Interviewer: The target is a sigma-70 family RNA polymerase sigma factor from a Planctomycetota bacterium.

Target sequence: MPRARGVDAMTSDDTVPEGDGAAASADFASLYDSLAGRLLGAARTLGCTGTEAEDMVHDLFVRLVRSGACLGDVDDPEAYAFTSLRHAVSRSRQRKALERTAIERIGREREADGGMVADETAAVSDEPDVRLARALAGLPEAQREVVALKIDGGLTFAQIAKVTNVSLNTAAGRYRYALDKLRAALAVEVTR

Starting minibinder: MKKKTKEEKLEERLEREARKKEKKLARVLFKIAVKTFEKKGMTIEELIEEAINFIRTLFKLLSR

The predicted pose of the binder on its target:
């Protein structure tokens, strides 16, 4: 009469209560360590001030936690993070453009210069970082964006294509053209 | 179906072309840094630190 089997076939944890705080904290710390500096650098390469870049990265991590990216709810948390950064920079630029239009209607001390970056004095400072920032500001936005994602973000071209919603060839082409433009702008000062 | 393999080969080629451009830019940046630091009369240690820091901004992938 062999009839011994567990009648205890029931494990009823259908409802998972909250208790993910420790696990979420570990995933958050790992994600933060991997991404924060890269996001900050990319934001600065895209023209954000130091304070603005820090605020964007902070807010972005709040959104990453809420989206569940630190818990593995997204397939590519790096691409998600840099896509979010891209949107934040775009919103910031739209806001600044509106502010500039309002200022132009009111006052005049800042007219013909156009760019705030381009009016740095070349005669006083030809420091390498100032020259690089000036050259970056001269890039078309799509090319500047790919530079930020590749160099500061450390993303592959496949990831950049995903983040920027273009083909692999387009992402790589933008990057190569951007580097050629940077080199040409910077080389003029070196040869003489 | 290994679409990834074909796309992986394309990406490898694009990375090689990008690295050639990166090296050309790095040489220009290095010349700028050296020329600037020589004009300032910086110590060798300061010159090295400034040149490395400048290149890091552009080439995180080329860490020392």
């Amino acid at each position: 009469m062999p009839r011994a089997r567990g009648v205890d076939a029931m494990t009823s944890d259908d409802t998972v209560p909250e208790g993910d705080g420790a696990a979420a904290s570990a995933d958050f710390a790992s994600l933060y360590d991997s991404l924060a500096g890269r996001l900050l650098g990319a934001a600065r390469t895209l023209g954000c001030t130091g304070t603005e870049a820090e605020d964007m990265v902070h807010d972005l991590f709040v959104r990453l936690v809420r989206s569940g990216a630190c818990l593995g709810d997204v397939d590519d948390p790096e691409a998600y993070a840099f896509t979010s950064l891209r949107h934040a920079v775009s919103r910031s630029r739209q806001r600044k453009a509106l502010e500039r239009t309002a200022i132009e209607r009111i006052g005049r001390e800042r007219e013909a210069d156009g760019g705030m970056v381009a009016d740095e004095t070349a005669a006083v400072s030809d420091e390498p970082d100032v020259r690089l920032a000036r050259a970056l500001a001269g890039l078309p936005e799509a090319q500047r964006e790919v530079v930020a994602l590749k160099i500061d973000g450390g993303l592959t071209f496949a990831q950049i294509a995903k983040v920027t919603n273009v083909s692999l060839n387009t992402a790589a082409g933008r990057y190569r053209y951007a580097l050629d433009k940077l080199r040409a702008a910077l080389a003029v000062e070196v040869t003489r | 179906m290994k679409k990834k393999t074909k796309e992986e080969k394309l990406e490898e080629r694009l990375e090689r072309e990008a690295r050639k451009k990166e090296k050309k830019l790095a040489r220009v940046l290095f010349k700028i840094a050296v020329k600037t630091f020589e004009k300032k009369g910086m110590t060798i240690e300061e010159l090295i630190e400034e040149a490395i820091n400048f290149i890091r901004t552009l080439f995180k992938l080329l860490s020392r």

Designer: Every structure and every statement about binding here comes from computation, not measurement.

Interviewer: The first variant is N53D, in the binder's third helix, where the asparagine has no consistent contact with the target. What happens?

Designer: It is predicted to be neutral. The aspartate finds no partner either, so the added charge seems to matter little in this pose. Elsewhere, binder K21 stops resting against target R176. The starting design remains the reference.

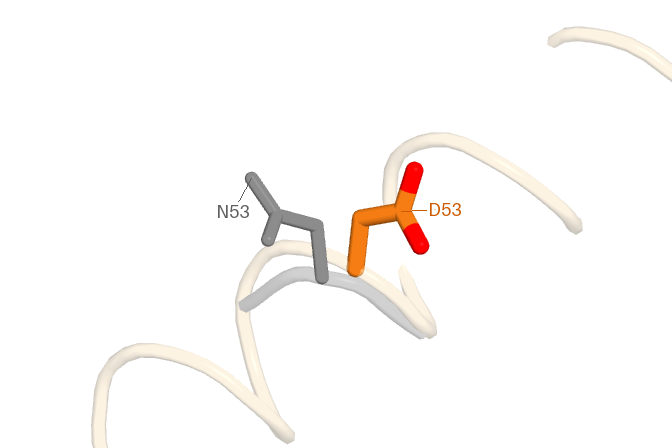
Close-up of N53D with the old binder laid onto the new pose, the old side chain gray and the new one orange; target residues, blue in these close-ups, are too distant to be drawn here. Throughout, dashed lines are the polar contacts of just the one model drawn; some don't hold up in repeat predictions, and the text doesn't count them.

Interviewer: What about R13K? That arginine is in the binder's first helix and has no lasting hold on the target.

Designer: Predicted binding stays about the same. Lysine keeps the positive charge and likewise engages nothing steadily, so the reference stands.

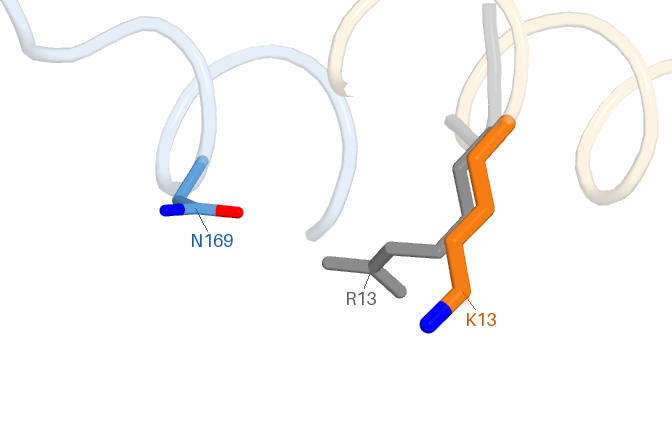
Close-up of R13K with target N169.

Interviewer: E7Q removes a charge near the start of that helix, where the glutamate only grazes target L168. How does it fare?

Designer: The model sees no real difference. Glutamine brushes L168 just as lightly, which suggests the charge contributes little. Binder K35 loses its hydrogen bond to the backbone of target V190, and the mutation is not kept.

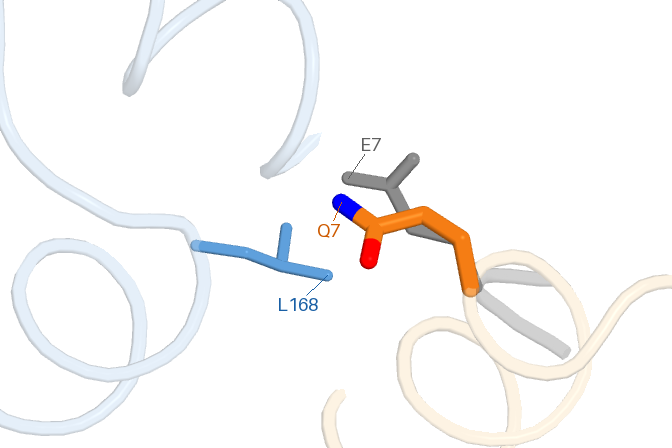
Close-up of E7Q with target L168.

Interviewer: Further along the first helix, binder L29 lies against target L186. What does L29V do?

Designer: It is predicted to impair binding. Valine is still hydrophobic, but it is shorter and hardly reaches L186. The likely cost is looser packing between the helices, though valine's weaker preference for helical structure could contribute. Leucine stays.

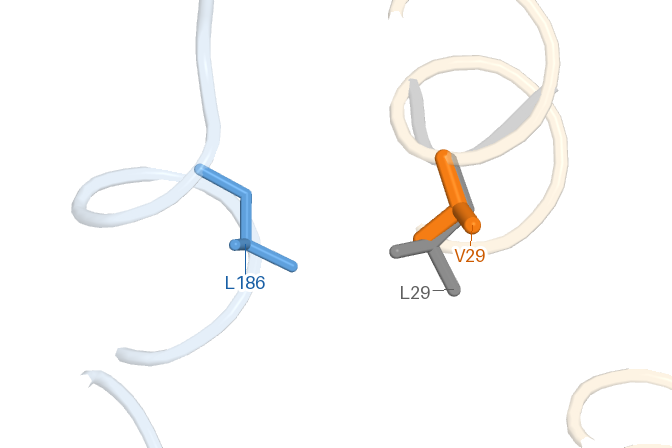
Close-up of L29V with target L186.

Interviewer: Binder E22, midway along the first helix, hydrogen-bonds to target Y175 and nestles against both Y175 and L179. What about E22T?

Designer: That variant underperforms in silico. Threonine still hydrogen-bonds to Y175 but gives up the packing against both target residues. Binder E15 gains a hydrogen bond to the backbone of target F157, and binder K24 meets target R183, without making up the difference. I infer that a polar group alone is insufficient and that glutamate's length matters too.

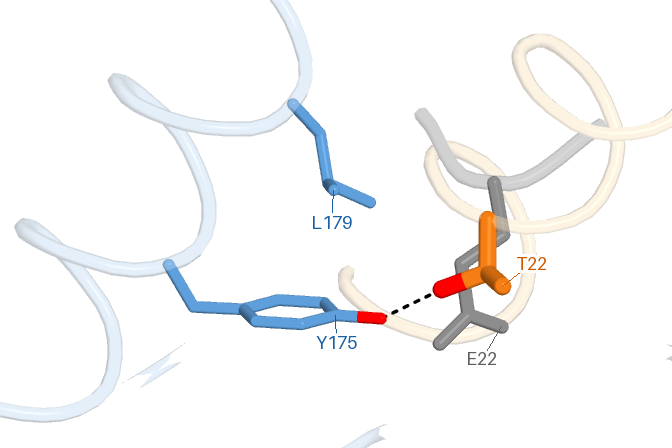
Close-up of E22T with target Y175 and L179.

Interviewer: And E22F, which puts an aromatic ring in place of that glutamate beside target Y175 and L179?

Designer: It is less likely to bind than the reference, by the model. Phenylalanine cannot make the hydrogen bond, and despite its size it only skims those residues. Binder L14 also loses contact with target F157. A rigid ring seems a poor substitute for a flexible chain with a polar tip, so E22 is retained.

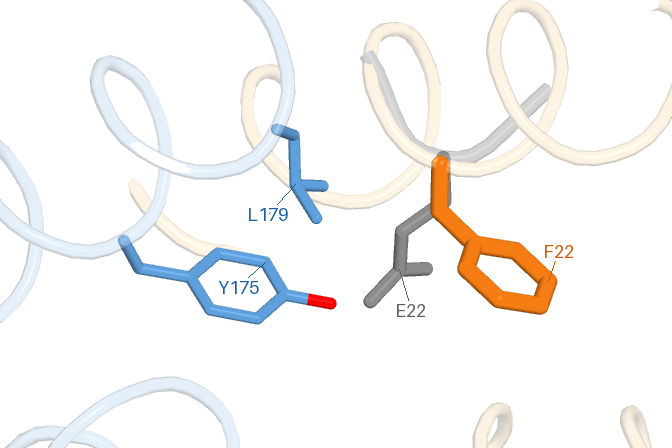
Close-up of E22F with target Y175 and L179.

Interviewer: Binder L14, also in the first helix, sits against target F157, L168 and A172. What comes of L14K?

Designer: It is predicted to be strongly deleterious. The model cannot place this variant on the target with confidence, so I have no new contacts to describe. Plausibly, a charged amine is costly to bury in that nonpolar patch, and nearby target R176 may repel it. The reference is unchanged.

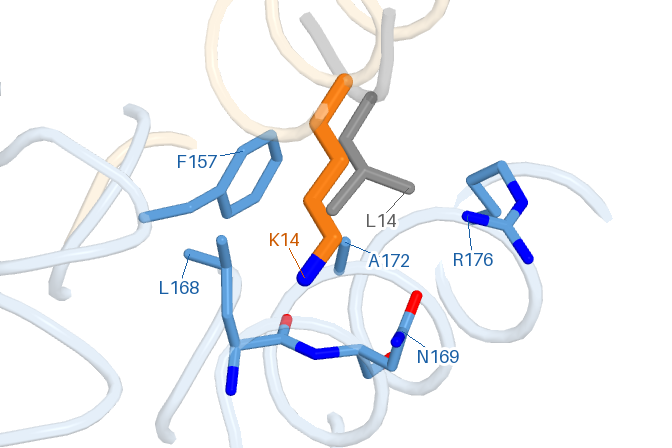
Close-up of L14K, laid onto the earlier design's pose, with target F157, L168, N169, A172 and R176.

Interviewer: In the binder's third helix, F54 leans on target P128 and D129. What is the result of F54H?

Designer: It is predicted to improve binding, and it becomes the reference. The histidine itself makes only glancing contact with D129, while the surroundings shift. Binder I55 now meets target P128, and binder E15 hydrogen-bonds to the backbone of target F157. On the other hand, binder K40 loses its salt bridge to target E127, and binder R56 approaches the similarly charged target R44. A more polar ring may suit the acidic neighborhood, but these mixed changes do not clearly explain the gain.

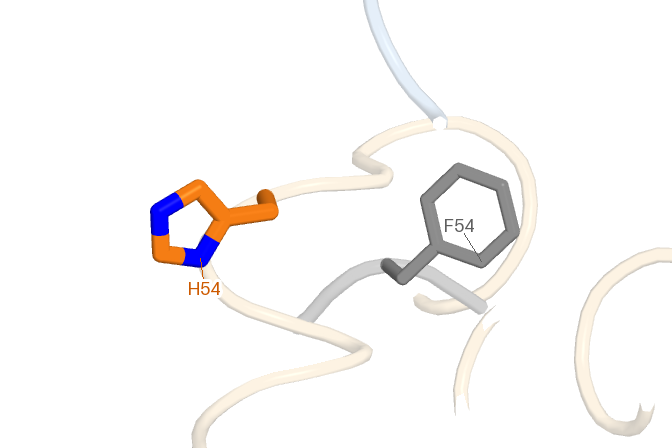
Close-up of F54H with the old binder laid onto the new pose and no target residue near enough to draw.

Interviewer: Close by, I52P puts proline at the start of the third helix, replacing an isoleucine with no regular target contact. How does that compare?

Designer: It outperforms the reference in silico and replaces it, so F54H and I52P both go forward. Proline only brushes target D129, but binder A51 settles against target P128, and the salt bridge from binder K40 to target E127 returns.

There are apparent costs. Binder E50 comes near the like charge of target E127, binder F37 leaves target P128, and binder E11 and E15 lose hydrogen bonds to target T156 and the F157 backbone, respectively. Proline restricts the backbone and is often tolerated at the beginning of a helix, so it may help by positioning its neighbors.

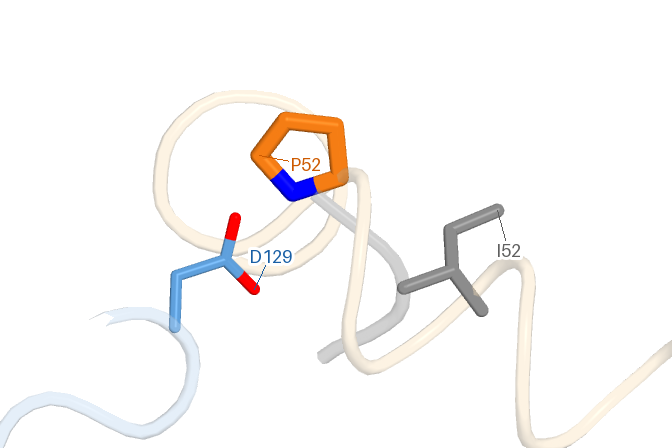
Close-up of I52P with target D129, the old binder laid onto the new pose.

Interviewer: In this reference, binder E22 still has its hydrogen bond to target Y175 and its packing against Y175 and L179. What does E22L give?

Designer: A large drop in predicted binding, so glutamate stays. Leucine keeps contact with L179 but loses Y175 altogether. Elsewhere, binder E11 shifts from target L168 toward T156 and F157, and binder A51 leaves target P128. Taken with threonine and phenylalanine, this suggests the position needs the hydrogen bond and the packing together, which none of these replacements supplies.

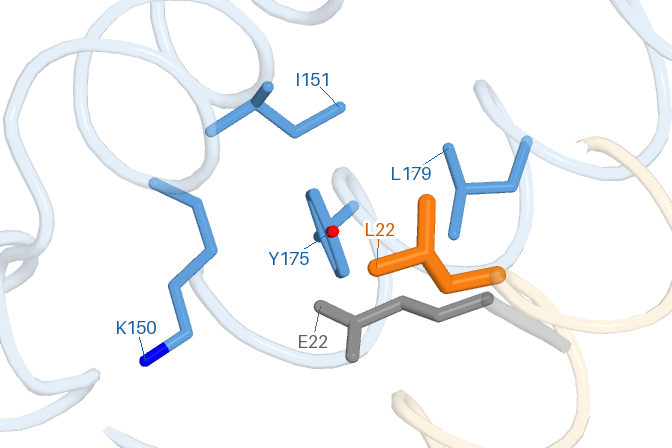
Close-up of E22L with target K150, I151, Y175 and L179.

Interviewer: Binder K60, in the third helix, rests against target I151 in the reference. What happens when K60E reverses its charge?

Designer: By the model, that variant is far less likely to bind, and it is set aside. The glutamate has no stable contact with the target. Binder N53 also loses the hydrogen bonds it makes to target D129 in this reference, and binder A51 comes away from target P128, although some hydrogen bonds form elsewhere. Target I151 adjoins the acidic D152, so repulsion may be displacing this helix.

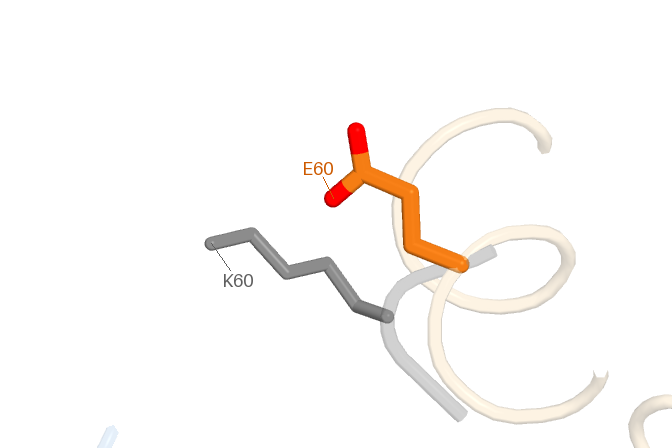
Close-up of K60E with the old binder laid onto the new pose and no target residue within drawing range.

Interviewer: And K60R, exchanging that lysine against target I151 for arginine?

Designer: The prediction is essentially unchanged. Arginine keeps the I151 contact, reaches target D152 and forms a salt bridge with it. That fits a site that prefers positive to negative charge, but an added salt bridge need not bring a net gain, perhaps because both partners must give up water. The reference keeps lysine.

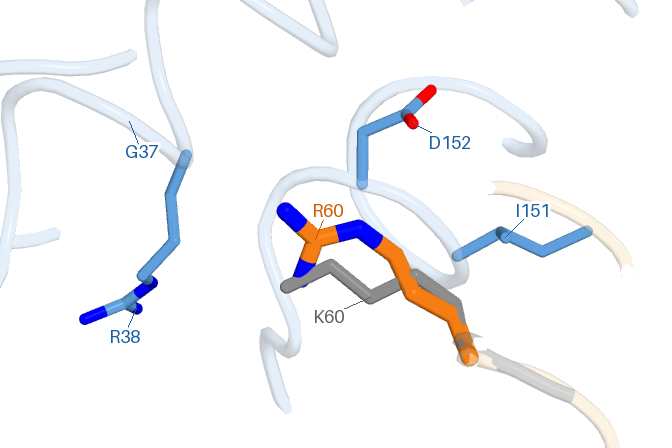
Close-up of K60R with target G37, R38, I151 and D152.

Interviewer: Back in the first helix, binder E11 hydrogen-bonds to the backbone of target F157 and A158 and touches L168. What about E11L?

Designer: It comes out level in silico and is not adopted. Leucine cannot make those hydrogen bonds, but it fits against F157 and L168, while binder E15 picks up a bond to the F157 backbone. The nonpolar contact and the neighbor's new bond may together offset the loss.

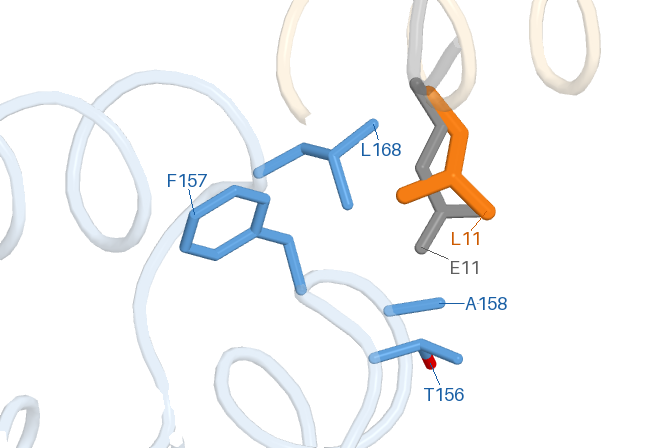
Close-up of E11L with target T156, F157, A158 and L168.

Interviewer: L14H changes the binder leucine that lies among target F157, L168 and A172. How does it do?

Designer: This mutation is predicted to be neutral, so leucine remains. Histidine preserves those contacts and adds hydrogen bonds to target N169 and R176, while binder E11 moves from target L168 toward T156 and F157. Unlike lysine, which appeared on an earlier reference, histidine is mostly uncharged. The patch seems to accept some polarity, provided the side chain fills it without burying a charge.

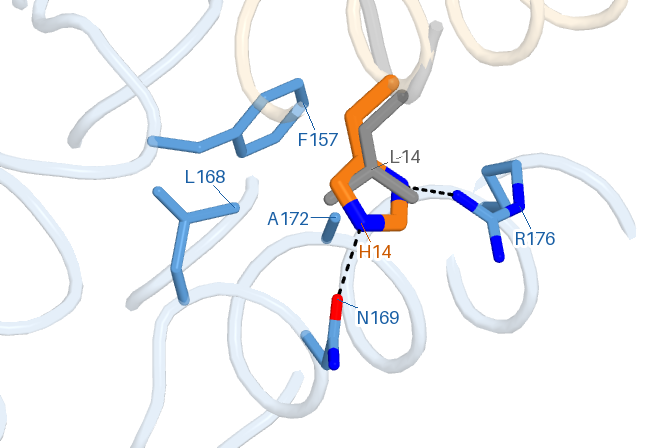
Close-up of L14H with target F157, L168, N169, A172 and R176.

Interviewer: E7D shortens the binder glutamate that lightly touches target L168. What follows?

Designer: Predicted binding hardly moves, and the reference holds. Aspartate makes the same faint contact. Together with the glutamine variant, this points to a peripheral position.

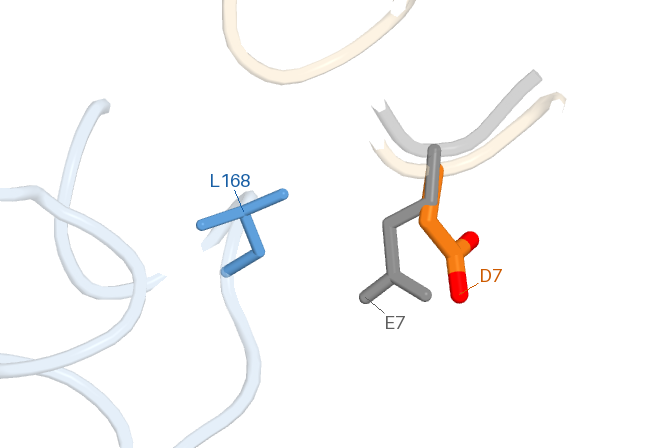
Close-up of E7D with target L168.

Interviewer: Binder E15, in the first helix, forms a salt bridge with target K150 and lies against F157. What does E15H do?

Designer: It performs about as well as the reference in silico and is not carried forward. Histidine loses the salt bridge and only grazes both residues. Binder E11 again trades target L168 for T156 and F157, and binder K35 gains a hydrogen bond to the backbone of target R192. Either those changes compensate, or the salt bridge contributes little.

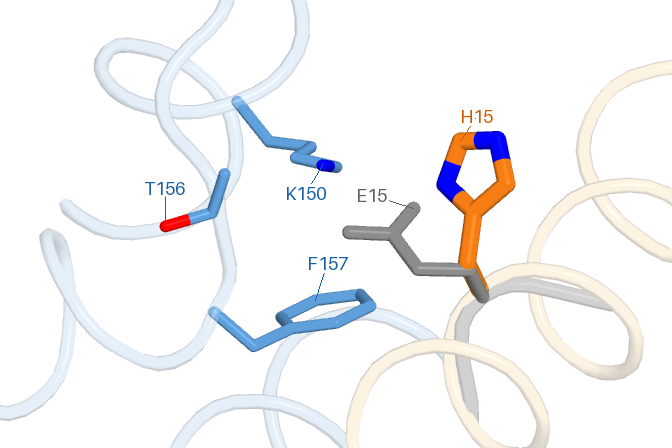
Close-up of E15H with target K150, T156 and F157.

Interviewer: Which design is best overall?

Designer: The one carrying I52P and F54H. It is predicted to bind far better than the starting design, with a confidently modelled interface.

Final sequence: MKKKTKEEKLEERLEREARKKEKKLARVLFKIAVKTFEKKGMTIEELIEEAPNHIRTLFKLLSR

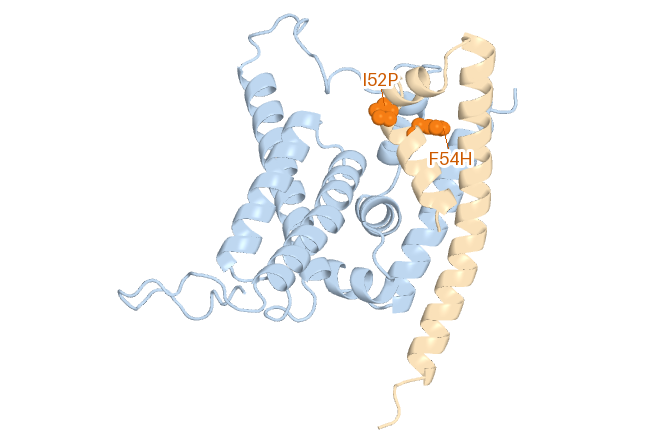
The whole final complex, with the target pale blue, the binder pale orange and the side chains that differ from the start as orange spheres.

Interviewer: So what does this target want from a binder?

Designer: The predictions favor a long helix laid along the target's surface from F157 and L168 to V190. Binder position 14 suits leucine or histidine against target F157, L168 and A172. Position 22 suits glutamate, which combines packing with a hydrogen bond to target Y175. Binder L25, V28 and I32 continue the nonpolar stripe over target L182, L186 and V190, and binder K21 pairs with target D180, though none of these is tested by mutation. Leucine is preferred to valine at binder position 29, although its contact with target L186 is not evident in the final model.

The binder's third helix supplies another surface. Proline at 52 and histidine at 54 are favored, with binder A51 and H54 against target P128, and binder N53 and H54 hydrogen-bonding to target D129. Position 60 suits lysine or arginine beside target I151 and D152.

Binder positions 7, 11, 13 and 15 tolerate the substitutions tried. The predictions argue against lysine at 14, glutamate at 60, and any replacement at 22 that gives up either the hydrogen bond or the packing.